Engineer: Which surface of the target does the binder cover?

Analyst: Mostly the strands of YgiN, a quinol monooxygenase from Seleniivibrio. Two helices of a 76-residue minibinder lie across a mix of hydrophobic and charged side chains. All structures and outcomes here are predicted, with no binding measured.

Engineer: The target sequence is: MFIIHVKATLKEGYAEKFLNGLLNVRPDVLKEDGCREYTITILGDQVFCFEIWESDAHLDAHMKQPYMVEFFEKSKDWHEKDIEIKKYEVAQ

The starting binder is: SKEERLAESTRRFYEDFAALRRRVERRYRKAVASGAPEGKIRKILAARAAVDRQIKFFLKLYAEEGADVEEYERQQ

Predicted complex (target, then binder):
Amino acid sequence: MFIIHVKATLKEGYAEKFLNGLLNVRPDVLKEDGCREYTITILGDQVFCFEIWESDAHLDAHMKQPYMVEFFEKSKDWHEKDIEIKKYEVAQ
Amino acid sequence: SKEERLAESTRRFYEDFAALRRRVERRYRKAVASGAPEGKIRKILAARAAVDRQIKFFLKLYAEEGADVEEYERQQ
Repeated sequence: MFIIHVKATLKEGYAEKFLNGLLNVRPDVLKEDGCREYTITILGDQVFCFEIWESDAHLDAHMKQPYMVEFFEKSKDWHEKDIEIKKYEVAQ
Repeated sequence: SKEERLAESTRRFYEDFAALRRRVERRYRKAVASGAPEGKIRKILAARAAVDRQIKFFLKLYAEEGADVEEYERQQ
């Protein structure tokens, strides 16, 4: 079981659009097998996502979901810099 | 060992989220000092509350898995 901390830094005017995109997919993400938490917050031009996944396989399946692939493609040019992702092991 | 990996993961989590909490607090103080609009201050306070809630939630999760979180909880 892992905690995922995503930090996105968006170009001026894109942070709320990115937040809303994540909020739009959140109901579907919460239904995914192995998703225990999916919480998004915003601070200035930064959007944070706090996630809990039961395994690496569940996280890999999540990253391949059509709605995630579509959103990342749609938003690829909104970023001021590359998305920062940190992973914290909680349990086996 | 599993205990060592859990302790290192707990430490990294806490250090990173404590640093985020300090950045949010700094933004709050700066916004107040500059007379920022109430709406901007409310968004910063919402972010602060979200970070505080996440720290408490995840420290509890680490403690349930056997991590020693006492030092981190005292700092909260």

Binder Asp16 makes a salt bridge to target Lys86 and a hydrogen bond to target Tyr88. How would you categorise Asp16→Gln against the reference, the best design so far?

Analyst: Affinity-reducing, by prediction. The candidate has no reliable placement, possibly because glutamine lacks the charge to pair with the lysine.

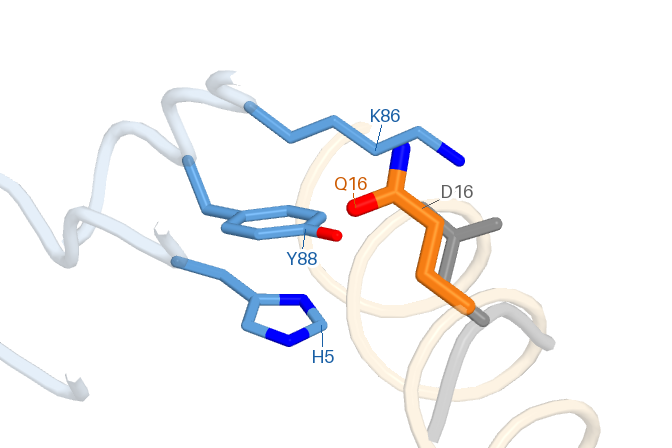
Asp16→Gln overlaid on the reference pose, with the old side chain gray, the new one orange and target His5, Lys86 and Tyr88 blue. These views use one predicted model apiece and draw its polar contacts as dashes; the text follows the consensus of the predictions, so the two can differ.

Engineer: Judge Asp16→Phe, at the same site: does binding drop?

Analyst: Yes, predicted binding drops, and the docking is uncertain. Phenylalanine can make neither polar interaction, which probably matters.

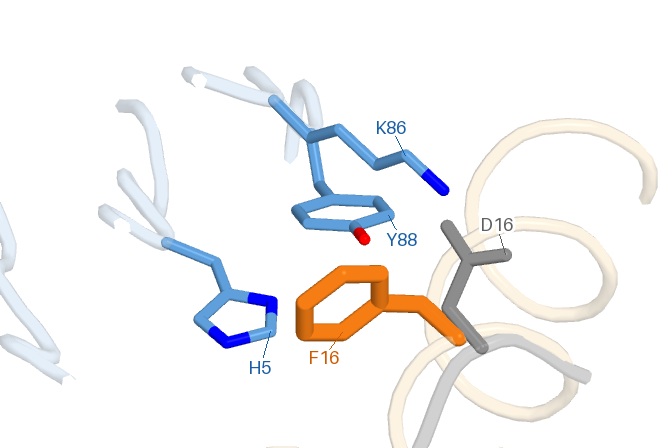
Asp16→Phe overlaid on the reference pose, beside target His5, Lys86 and Tyr88.

Engineer: Binder Ile44 rests against target Leu43. Does Ile44→Tyr improve binding, or is it a liability?

Analyst: It's a predicted liability. No dependable arrangement emerges; the ring may be too bulky here.

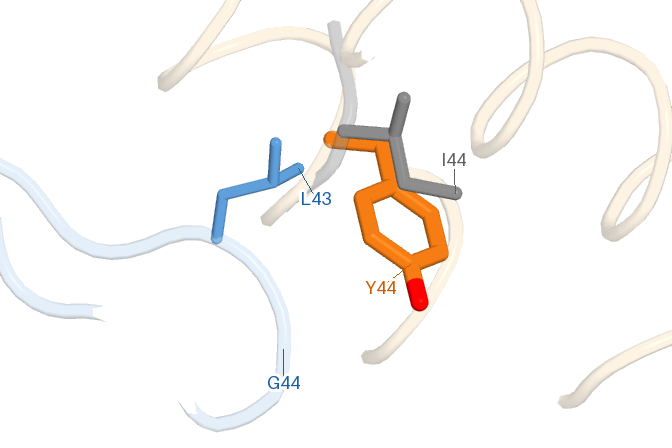
Ile44→Tyr near target Leu43 and Gly44.

Engineer: Binder Val24 and Ala47 also touch that leucine. Would you expect Val24→Met with Ala47→Asn to loosen the hold?

Analyst: Yes, the modelled hold loosens, leaving the placement unclear. Larger side chains may crowd the leucine, though either substitution could be responsible.

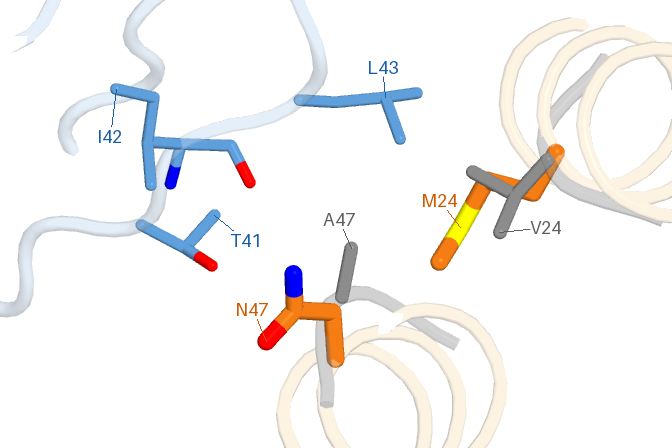
Val24→Met and Ala47→Asn overlaid on the reference pose, near target Thr41, Ile42 and Leu43.

Engineer: Binder Arg27 meets target Leu43 too. If I combine Arg27→Ile with Asp16→Gln, does binding go down?

Analyst: Yes, it's predicted to drop, with no trustworthy pose. Asp16→Gln is unfavorable alone, so this says little about the isoleucine.

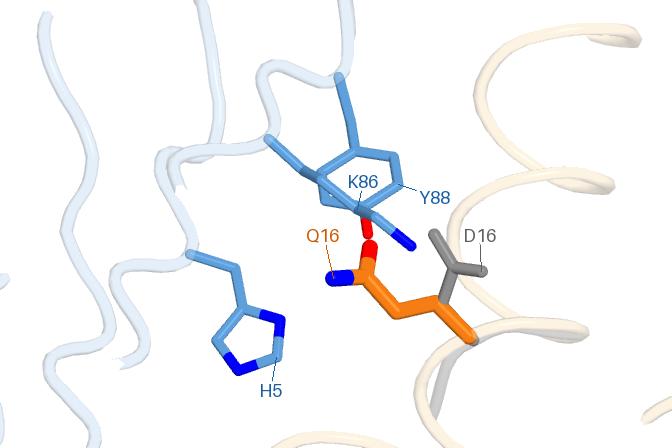
Asp16→Gln overlaid on the reference pose, beside target His5, Lys86 and Tyr88.

Engineer: Binder Leu61 contacts target Met1 and Val90. Does Leu61→Phe weaken or strengthen binding?

Analyst: Neither; computed binding is about steady. The ring keeps both partners and adds target Ile52, but binder Phe17 loses target His5. Gains and losses may cancel, and leucine stays.

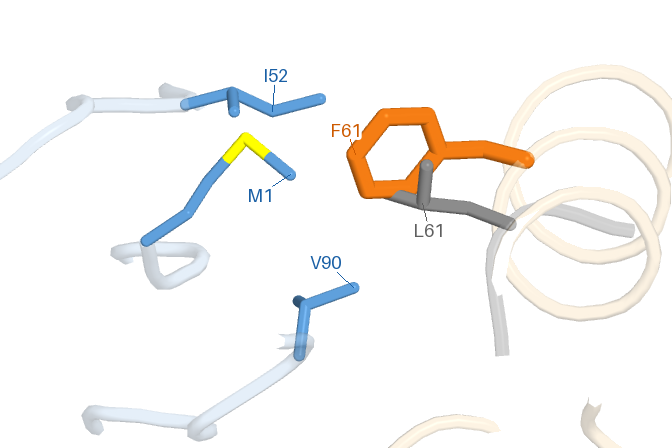
Leu61→Phe among target Met1, Ile52 and Val90.

Engineer: Binder Ser9 hydrogen-bonds to the backbone of target Glu89, and binder Lys43 pairs with target Glu16. How would you class Ser9→Phe with Lys43→Arg?

Analyst: As reducing predicted affinity. The docking is unresolved. Arginine keeps the charge, so I suspect the swap of a small hydroxyl for a ring, but neither substitution is isolated.

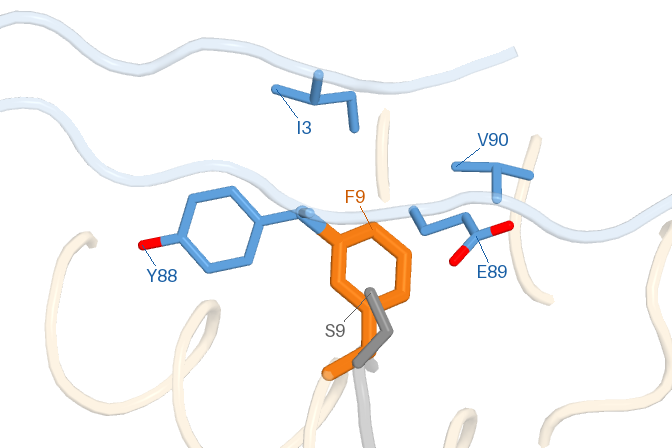
Ser9→Phe near target Ile3, Tyr88, Glu89 and Val90.

Engineer: Binder Phe13 lies against target Ile3 and Tyr88. Does binding drop with Phe13→Leu plus Ser9→Pro?

Analyst: Yes, it drops in the prediction, and no pose is convincing. Proline may disturb the first helix, while leucine may fill less space.

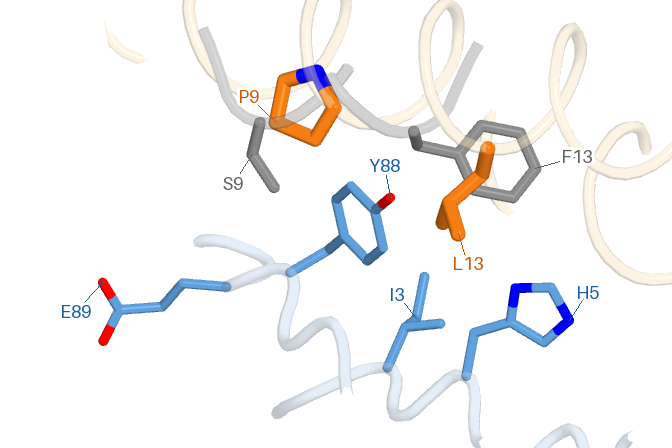
Phe13→Leu and Ser9→Pro near target Ile3, His5, Tyr88 and Glu89.

Engineer: Is Ser9→Gly alone, opposite target Glu89, an improvement or a liability?

Analyst: A predicted liability, with uncertain placement. Glycine lacks the hydroxyl and favors helices less; either could contribute.

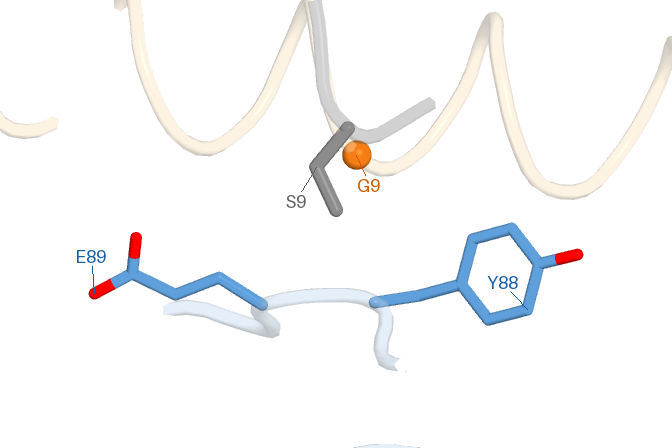
Ser9→Gly beside target Tyr88 and Glu89.

Engineer: On the binder's second helix, Phe57 touches target Ile52. Would Phe57→Ile loosen the hold?

Analyst: No, the predicted hold tightens greatly, and this candidate becomes the reference. Binder Ile57 and Phe13 now both contact target Phe50, while binder Phe58 leaves target Phe50 and Ile52. The smaller, branched side chain may let the helices settle better against the strands.

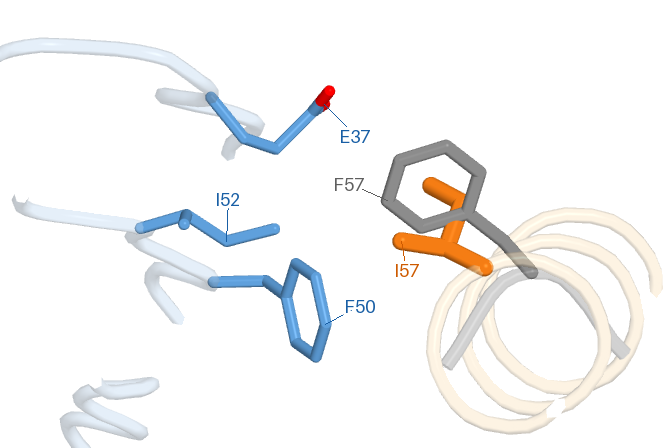
Phe57→Ile near target Glu37, Phe50 and Ile52.

Engineer: In this reference, binder Arg23 sits near the like-charged target Lys7 and hydrogen-bonds to target Gln46. Binder Phe58 touches target Ile3 and Val90. Does Arg23→Val with Phe58→His weaken or strengthen binding?

Analyst: Neither; predicted binding is similar, so the pair isn't kept. Valine grazes target Leu43, and histidine meets target Ile3 and Ile52. Relief of charge repulsion might offset the lost hydrogen bond.

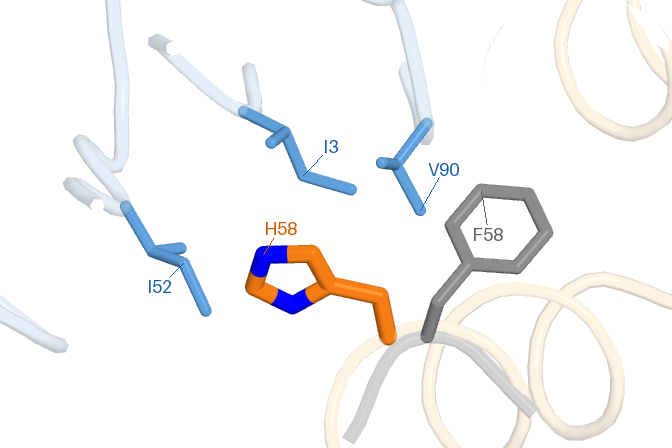
Phe58→His among target Ile3, Ile52 and Val90.

Engineer: Binder Phe17 nestles against target His5, Phe50 and Tyr88, while binder Arg53 just brushes target Thr39. How would you categorise Phe17→Leu with Arg53→Tyr?

Analyst: Strongly affinity-reducing, as computed, with no reliable docking. Losing the well-surrounded ring is a plausible cause, although the tyrosine could contribute.

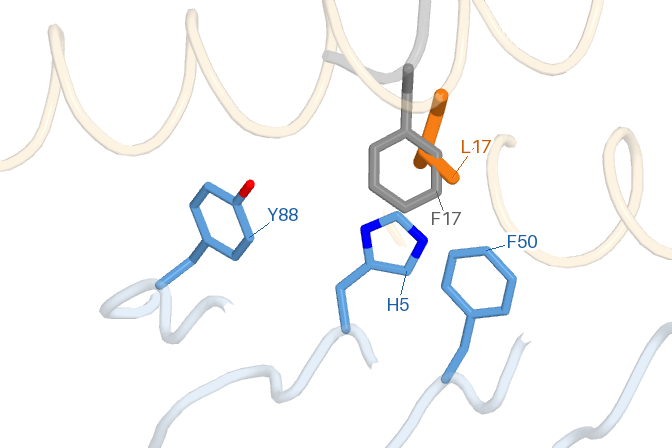
Phe17→Leu beside target His5, Phe50 and Tyr88.

Engineer: Binder Glu65 touches target Ala91 and hydrogen-bonds to the backbone of target Gln92. Judge Glu65→Lys with Ser9→Val, opposite target Glu89: does binding drop?

Analyst: Yes, predicted binding drops sharply. Lysine retains target Ala91 and valine meets target Tyr88, but both backbone hydrogen bonds disappear, as does binder Arg5's salt bridge to target Glu89. Those losses may add up; I can't divide the effect between the substitutions.

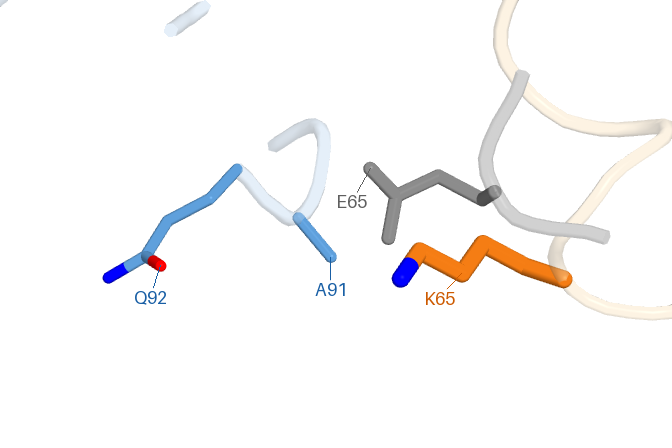
Glu65→Lys beside target Ala91 and Gln92.

Engineer: Back at the ring that meets target His5, Phe50 and Tyr88, does Phe17→Tyr help, or is it a liability?

Analyst: It's a large predicted liability. Tyrosine gains a hydrogen bond to target His5 but loses contact with target Tyr88. Accommodating the hydroxyl may shift the ring out of a better fit.

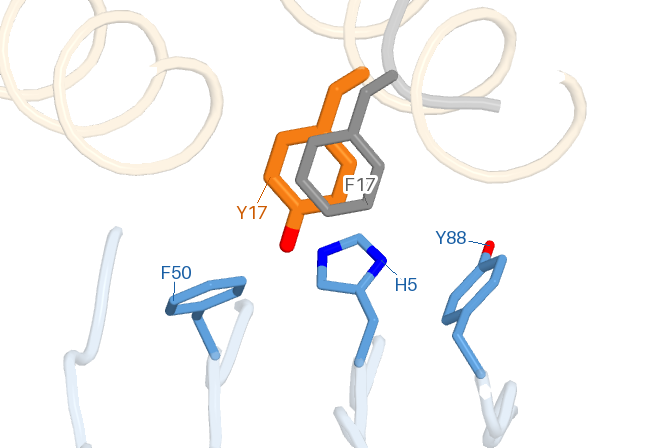
Phe17→Tyr beside target His5, Phe50 and Tyr88.

Engineer: Binder Asp16 still engages target Lys86 and Tyr88. If I introduce Asp16→His, does binding go down?

Analyst: Yes, it's expected to fall steeply, and the pose is uncertain. Mostly neutral histidine fits the pattern of glutamine and phenylalanine: this site appears to need the carboxylate.

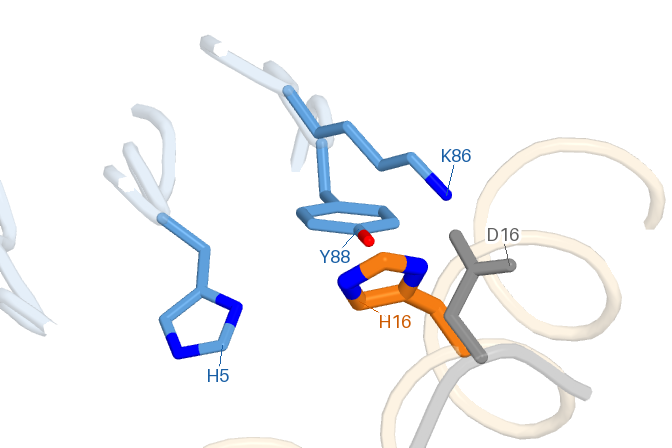
Asp16→His overlaid on the reference pose, beside target His5, Lys86 and Tyr88.

Engineer: Where the binder's arginine leans on target Leu43, does Arg27→His weaken or strengthen binding?

Analyst: Neither; modelled binding is roughly unchanged, and arginine stays. Histidine touches the same leucine, suggesting that this contact needs no positive charge.

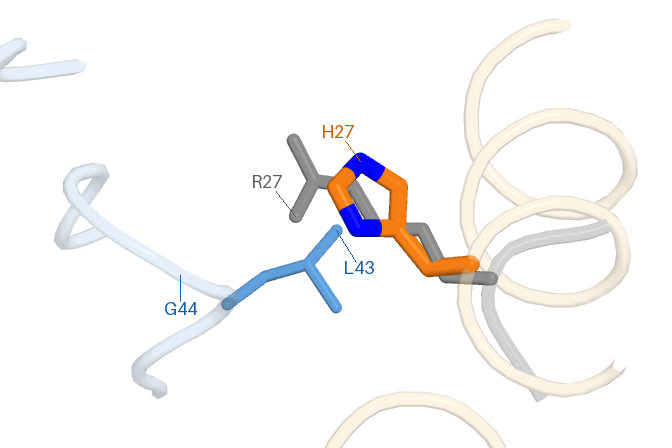
Arg27→His near target Leu43 and Gly44.

Engineer: Where would you place Ser9→Glu with Asp16→Tyr? The originals hydrogen-bond to target Glu89 and Tyr88, respectively.

Analyst: Strongly affinity-reducing in the prediction, with no settled placement. Glutamate may repel target Glu89, and tyrosine cannot form the salt bridge to target Lys86.

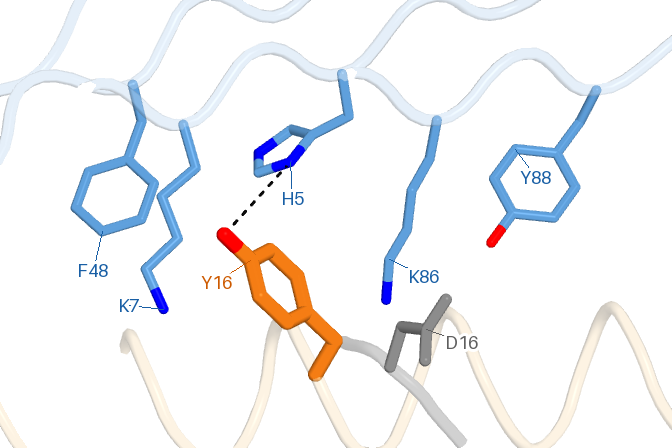
Asp16→Tyr near target His5, Lys7, Phe48, Lys86 and Tyr88.

Engineer: Binder Phe58 contacts target Ile3 and Val90, and binder Glu65 contacts target Ala91 and Gln92. Would you expect Phe58→Gly with Glu65→Ala to loosen the hold?

Analyst: No, the predicted hold tightens, making this the reference. Glycine only skims target Ile3, and alanine rests on target Val90. Binder Leu61 gains target Ile3 and Ile52, and binder Tyr62 reaches target Glu89, though binder Arg5 loses its salt bridge. Less bulk may let the second helix sit closer, but neither substitution can take sole credit.

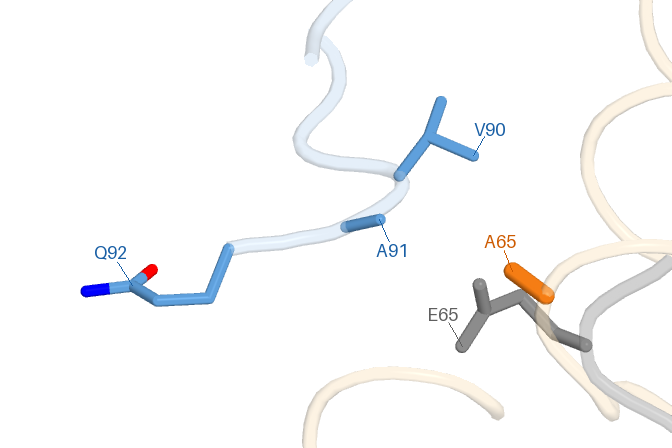
Glu65→Ala beside target Val90, Ala91 and Gln92.

Engineer: Which candidate ranks highest overall?

Analyst: The one carrying Phe57→Ile, Phe58→Gly and Glu65→Ala, predicted to bind far better than the start, with a confidently modelled interface.

Its sequence is: SKEERLAESTRRFYEDFAALRRRVERRYRKAVASGAPEGKIRKILAARAAVDRQIKIGLKLYAEAGADVEEYERQQ

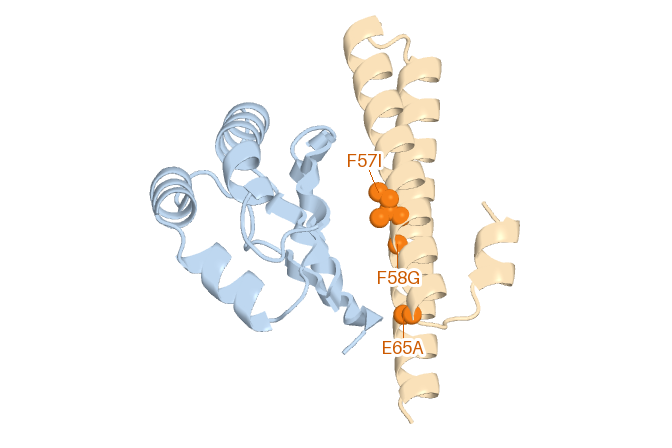
The whole final complex, with the target pale blue, the binder pale orange and side chains that differ from the start as orange spheres.

Engineer: What does this target want from a binder?

Analyst: On the binder's first helix, the predictions favor Asp16 for its carboxylate beside target Lys86 and Tyr88, and Phe17 as a ring without a hydroxyl against target His5, Phe50 and Tyr88. They also favor the small, polar Ser9, bonded to the backbone of target Glu89. Every candidate replacing one of these ranks lower. Binder Phe13 adds aromatic packing, though its contribution isn't isolated.

On the second helix, they favor less bulk: isoleucine at 57, and glycine at 58 together with alanine at 65. Binder Leu61 then covers target Met1, Ile3, Ile52 and Val90. Binder position 27 tolerates histidine, but the predictions argue against tyrosine at 44, and against trading well-fitted packing for an extra hydrogen bond at 17.